# Minibinder mutants against an HTH cro/C1-type domain-containing protein

A tryptophan on one helix of the target, an HTH cro/C1-type domain-containing protein, was the landmark of this site. Side chains from both helices of a 63-residue minibinder gathered around it in the starting model. All structures and binding outcomes here were predicted by computation, and none came from an assay.

Target sequence: MKNNAIGSNWKDVRAELFSKEEILESDMRVAIMSELIEARNEKGISQKKLEEMSGVSQPVIARMETGKTSPQLDTVLKVLASLGKTLAVVPLEHEQV

Starting binder: SQEAIERVKGQIEILKEIRKDYPTKKGWKKFSKEQKERFLTRLDIGIAIIVLREKLKKLEAEQ

In silico complex, binder last:
Amino acid sequence: MKNNAIGSNWKDVRAELFSKEEILESDMRVAIMSELIEARNEKGISQKKLEEMSGVSQPVIARMETGKTSPQLDTVLKVLASLGKTLAVVPLEHEQV
Amino acid sequence: SQEAIERVKGQIEILKEIRKDYPTKKGWKKFSKEQKERFLTRLDIGIAIIVLREKLKKLEAEQ
């Protein structure tokens, strides 16, 4: 069964409220947090255990996973590295209009 | 302008209502793929509200 009504409503609202650039930035933030949550869950570790592994406090990790802050890059890298992940800089593709 | 301020305030309230339809992280370990995606949508709306609040702050400072 398709769950169209709720997802379509937010998608339409978002397109009206934000520029293409703002949407791309938000999508990246969501993607990074998704990878963080998934990797932590795959390893079966708590936010407290991740604190021990990364040196980043549990409250900071909690706020990252709920999207309530815009964490500094070094914080993101420390947490991701503890989960066996990193970030890379890649060329942008030219956008077709 | 004051019209822009009121418009952004209204947009924030609309997003707060839409966000209520999406699950929090509570119970994440038991989430299906679909439930995880719905939680990620909640995050996206939360980030959007943050962006709108910053835009509002700028508009209010310019008045």

Each mutant was made from the working design, the best binder up to that point, and compared with it. Mutations always refer to the binder.

## W28Y

The binder's loop residue W28 lay against target I37 and N41. Tyrosine performed about equally in silico and was not kept. It retained I37 and hydrogen-bonded to target E38, perhaps offsetting its smaller ring.

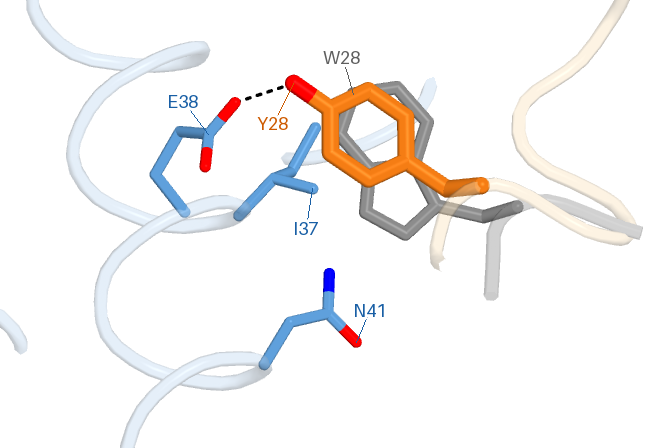
W28Y, with the old side chain in gray, the new one in orange and target I37, E38 and N41 in blue. These views use one predicted model apiece and draw its polar contacts as dashes; some don't hold up in repeat predictions, and the text doesn't count them.

## I50Q/K55R

In helix 2, I50 touched target K68, and K55 formed a salt bridge with target E22. The calculation showed no real preference, so the working design stood. The binder adopted a different pose, in which neither new side chain held a lasting contact.

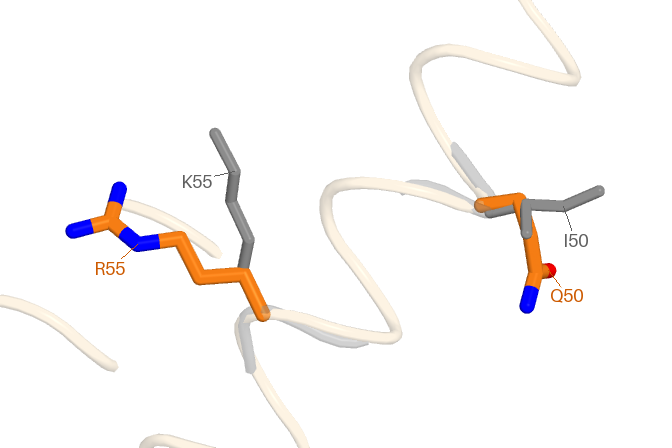
I50Q/K55R, with the old binder laid onto the new pose and no target residue close enough to draw.

## I14L/W28Y/L43I

I14 in helix 1 had no stable partner, W28 met target I37 and N41, and L43 in helix 2 touched target M33, T66 and G67. This mutant outperformed the start in silico and became the working design. Y28 kept both partners and added a hydrogen bond to target E38, I43 lost M33, and L14 stayed unengaged. No single mutation could be credited.

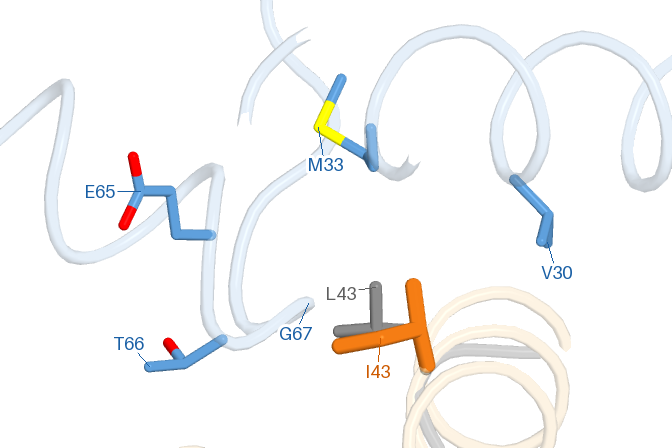
L43I among target V30, M33, E65, T66 and G67.

## G46N

G46 in helix 2 only grazed target G67. Asparagine was strongly favored by the calculation and carried forward. It hydrogen-bonded to the backbone of target T66 and rested against G67 and K68. Its amide probably supplied a partner for exposed backbone where the target helix ends, and replacing glycine may also have steadied the binder's helix.

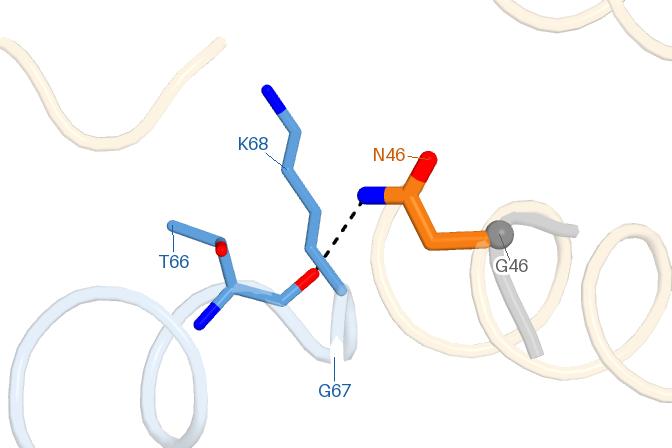
G46N beside target T66, G67 and K68.

## F39L/D44L

In helix 2, F39 leaned on target I37. D44 hydrogen-bonded to target W10 and S26 and paired with R14, but sat near the like charge of D27. The double mutant came out about level and was set aside. L39 scarcely reached I37, while L44 nestled against target W10, R14, S26 and V30. Nonpolar packing and relief of repulsion may have balanced the lost polar bonds.

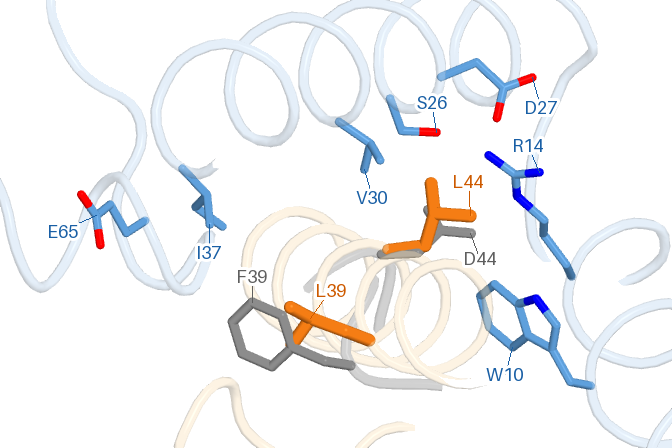
F39L/D44L with target W10, R14, S26, D27, V30 and I37.

## K55R

K55, the salt-bridge partner of target E22, was now mutated alone. The calculation favored arginine, which joined the working design. R55 preserved the bridge, touched target F18 and hydrogen-bonded to the backbone of target L17. Its broad guanidinium group likely served several partners at once, which it had not done in the different pose of I50Q/K55R.

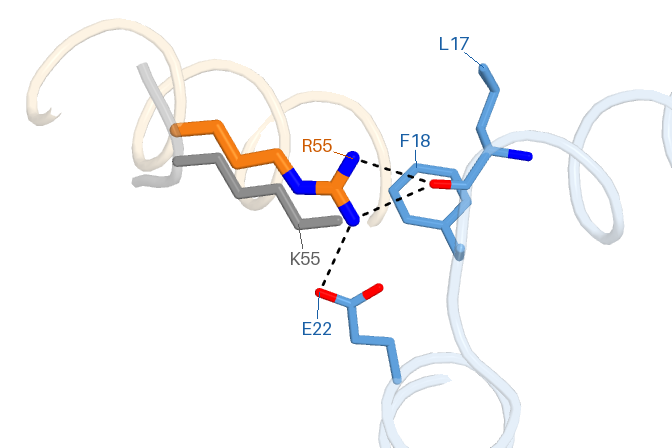
K55R with target L17, F18 and E22.

## K25P/I50Q

Loop residue K25 formed a salt bridge with target E65, close to the positive R40, while I50 lay on target K68 and T69. The mutant underperformed by a wide margin in silico and was dropped. The pose shifted, neither new residue held a contact, and binder Y28 lost target I37 and E38. Both mutants containing Q50 had moved, suggesting that I50 helped set the pose, although proline may also have distorted the loop.

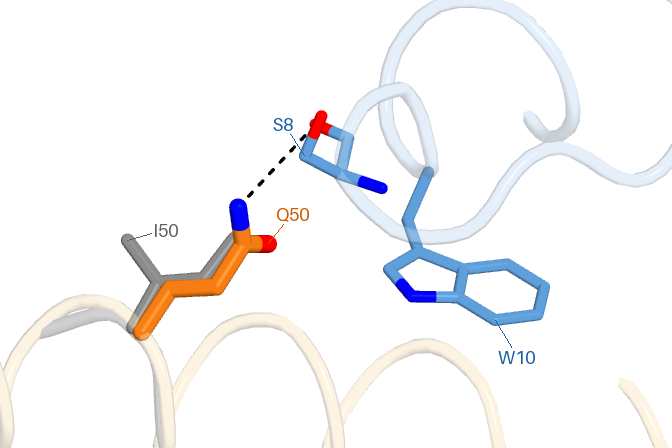
I50Q with target S8 and W10, the old binder laid onto the new pose.

## K25T/F39I/L40N

K25 paired with target E65, F39 touched target I37, and L40 in helix 2 covered target V30 and S34. Replacing all three made little computed difference, and none was kept. T25 had no steady partner and I39 only brushed I37. N40 retained V30 and hydrogen-bonded to S34, possibly compensating.

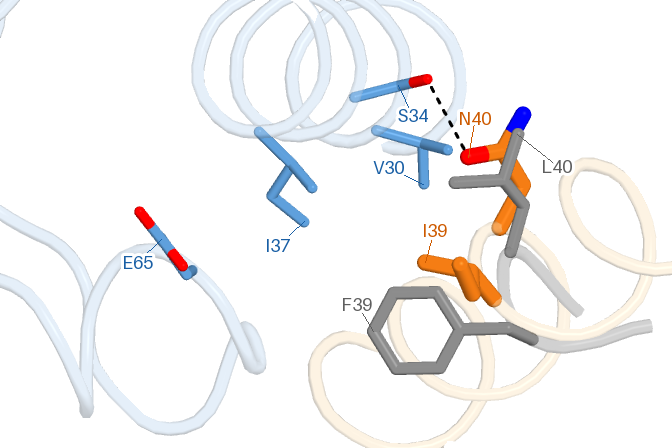
F39I/L40N near target V30, S34, I37 and E65.

## I43L

I43, by now resting only on target T66, was returned to leucine. The calculation rated the two alike, so isoleucine stayed. L43 reached target V30, T66 and G67 without benefit, suggesting that either aliphatic side chain would serve.

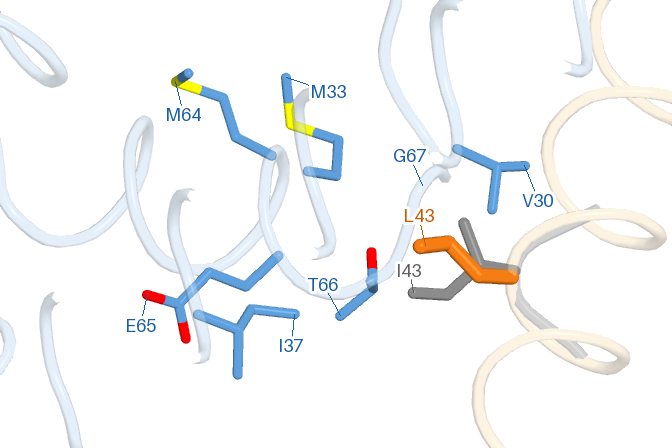
I43L with target V30, M33, T66, G67 and their neighbors.

## K25Y/A48G

K25 still sat by target E65 and R40, and A48 in helix 2 touched target W10 and F18. The pair outperformed the working design in silico and was adopted. Y25 hydrogen-bonded to target R40 and N41, whereas G48 hardly reached F18. Removing a positive charge near R40 or making room beside the aromatic rings might have helped, but the two mutations were not tested separately.

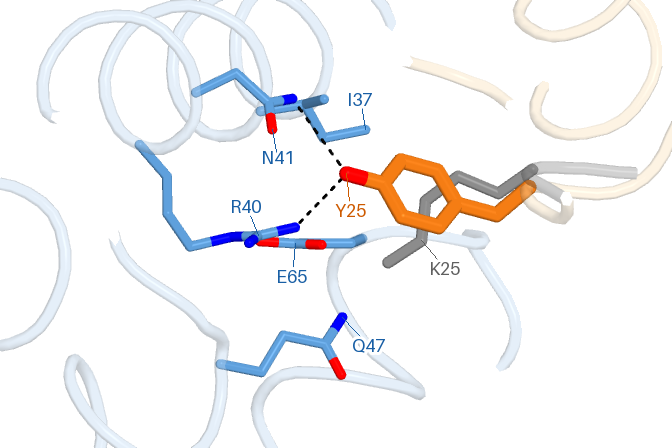
K25Y with target I37, R40, N41, Q47 and E65.

## Y25G/V51I

Y25 bonded to target R40 and N41, and V51 in helix 2 touched target F18. The prediction was essentially unchanged, and the working design remained. G25 lost those bonds, while I51 added contact with target E22. Either the effects cancelled or the tyrosine's bonds mattered little.

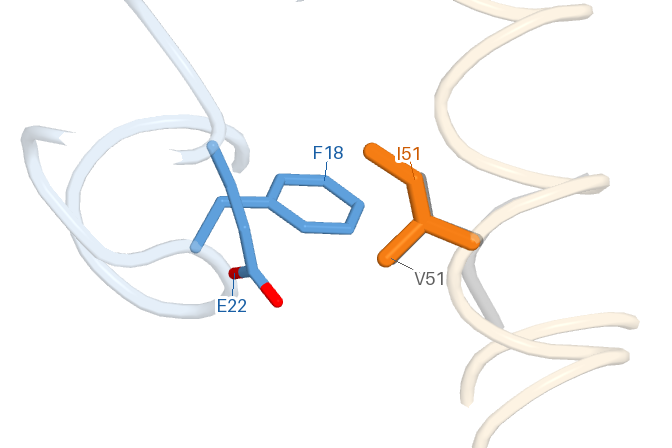
V51I beside target F18 and E22.

## I47W/V51W/R55H

Along helix 2, I47 met target S26 and R29, V51 met target F18, and R55 held target L17 and E22. This mutant was heavily disfavored by the calculation and discarded. W47 spread over target R29, T69, S70 and P71, and W51 over F18, E22, E25 and S26, but H55 had no stable partner. Losing the arginine's bonds, or crowding by the large rings, may have outweighed the wider contact.

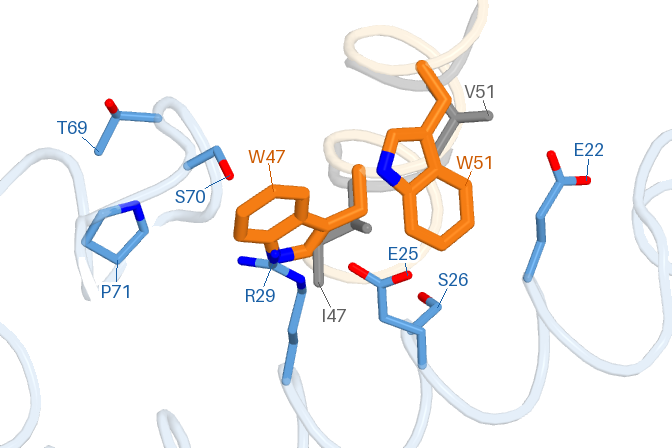
I47W/V51W with target E22, E25, S26, R29, T69, S70 and P71.

## D44Y

D44 made its polar bonds to target W10, R14 and S26. Tyrosine underperformed in silico, so aspartate stayed. Y44 lay against the same residues and hydrogen-bonded to target D27, but the original bonds disappeared, and binder Y25 and Y28 lost contacts. Since leucine had been tolerated here alongside F39L, bulk seemed a likelier cause than loss of charge alone.

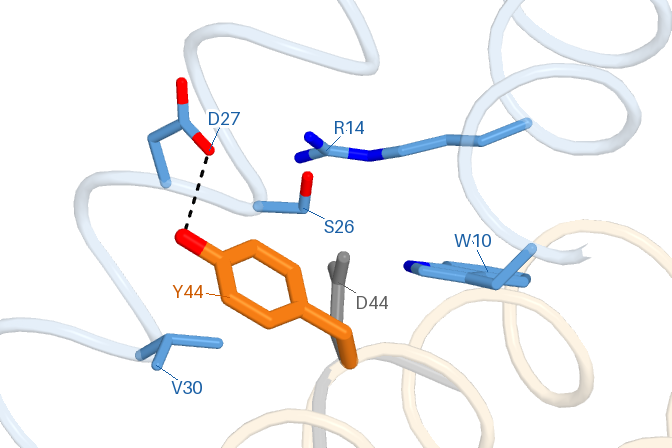
D44Y among target W10, R14, S26, D27 and V30.

## Y25E

Y25, the partner of target R40 and N41, was changed to glutamate. The mutant was neither favored nor disfavored and was not retained. E25 touched only target T66, which suggested that the tyrosine's hydrogen bonds were dispensable.

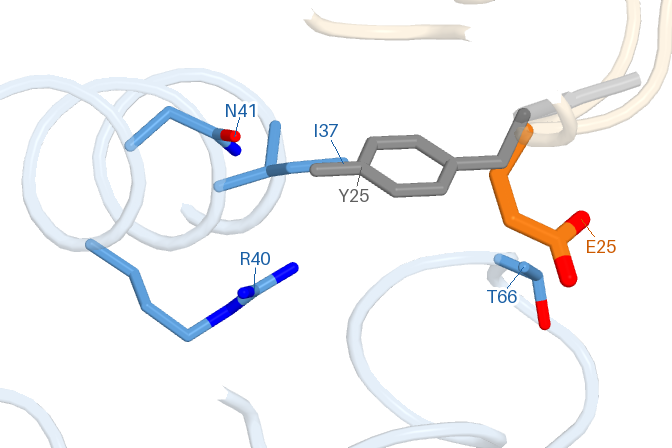
Y25E with target I37, R40, N41 and T66.

## N46L/L52I

In helix 2, N46 bonded to the target's T66 backbone and touched G67, while L52 rested on target F18. The calculation strongly disfavored the pair, and it was rejected. I52 kept F18 and L46 kept G67, but the hydrogen bond vanished and binder I50 lost target T69. Given the effect of G46N, the missing amide was the likeliest cause, though L52I may have contributed.

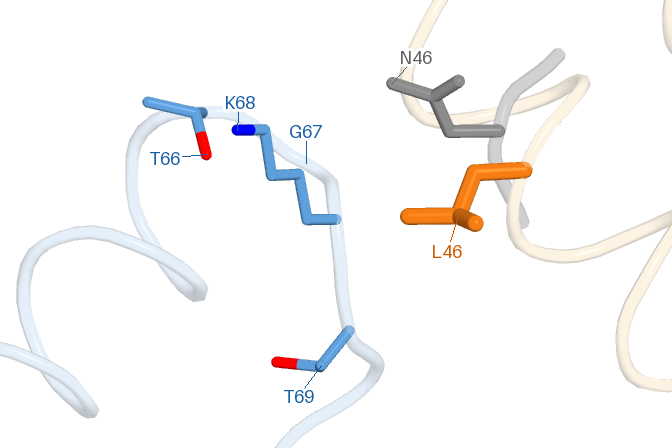
N46L beside target T66, G67, K68 and T69.

## K29E

Loop residue K29 made only glancing contact with target N41. Reversing its charge left the prediction about the same, and lysine stayed. E29 found no lasting partner, as might be expected at the rim of the site.

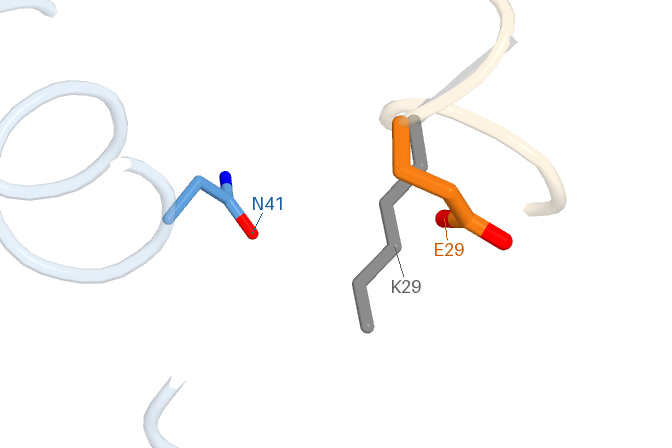
K29E near target N41.

## V51I

V51, lying on target F18, was this time mutated alone. Isoleucine roughly matched the working design in silico and was not adopted. It kept F18 and reached target E22, a charged residue that probably offered little to an extra nonpolar carbon.

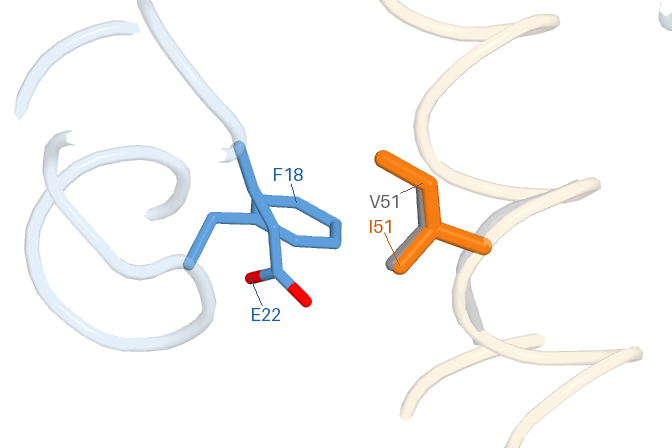
V51I with target F18 and E22.

## E13D

E13 in helix 1 had no persistent target contact. The calculation was indifferent to aspartate, so glutamate remained. D13 was also unengaged, and the unchanged charge presumably left the interface much as it was.

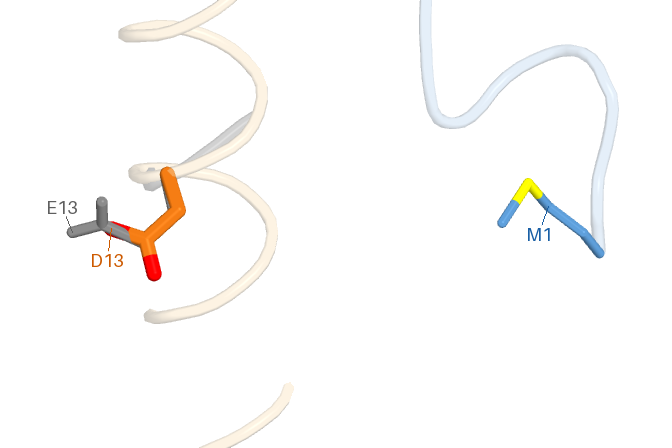
E13D with target M1.

## K36T/L40F/I45L

In helix 2, K36 formed a salt bridge with target E38, L40 covered target V30 and S34, and I45 touched target W10. The mutant underperformed severely in silico and was not kept. T36 only skimmed E38, F40 lay on S34 and E38 and no longer on V30, and L45 stayed on W10. Binder Y28 also lost its hydrogen bond to E38. Leaving that carboxylate beside a phenyl ring without its polar partners was plausibly costly, though no mutation was isolated.

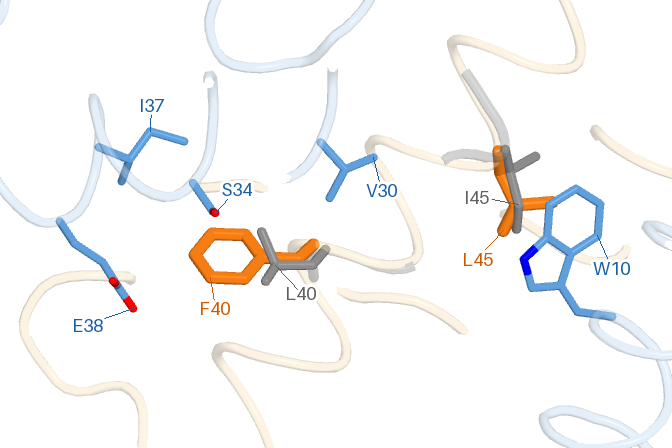
L40F/I45L with target W10, V30, S34, I37 and E38.

## I14L/K25Y/W28Y/L43I/G46N/A48G/K55R

The best design overall carried these mutations. It far outperformed the start in silico, and its interface was predicted with confidence.

Final binder: SQEAIERVKGQIELLKEIRKDYPTYKGYKKFSKEQKERFLTRIDINIGIIVLRERLKKLEAEQ

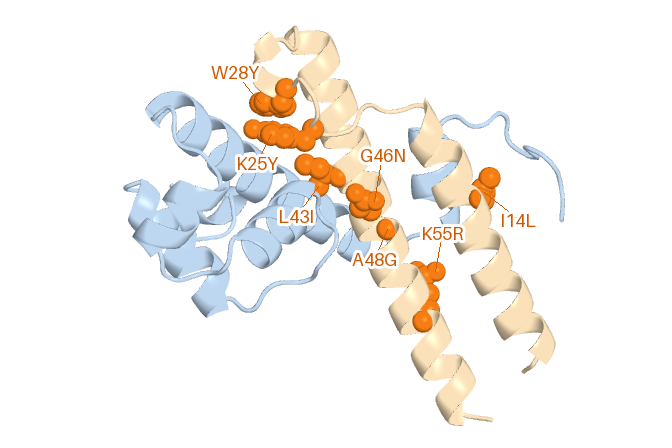
The final complex, with the target in pale blue, the binder in pale orange and side chains that differ from the start as orange spheres.

## What the target wants from a binder

The predictions favored a nonpolar face over the target's aromatic residues, with binder L15, T41 and I45 on target W10, and binder L15, V51 and L52 on target F18. Medium-sized aliphatic side chains at binder positions 43, 47 and 50 extended that face toward target R29 and the stretch from T66 to T69.

The clearest predicted gains came from polar side chains that reached target backbone: asparagine at binder position 46 for T66, and arginine at 55 for L17, with a salt bridge to target E22. Binder K36 and Y28 gave target E38 polar partners, and binder D44 fitted beside target W10 and R14, although leucine was tolerated there. Binder positions 13, 29 and 39 accepted the substitutions tried, and position 25 accepted several.

The calculation disfavored tyrosine at binder position 44, as well as combinations that put large aromatic rings at 40, 47 or 51, removed the amide at 46, or joined proline at 25 with glutamine at 50. Overall it preferred modest packing residues and well-placed hydrogen bonds to a larger contact area.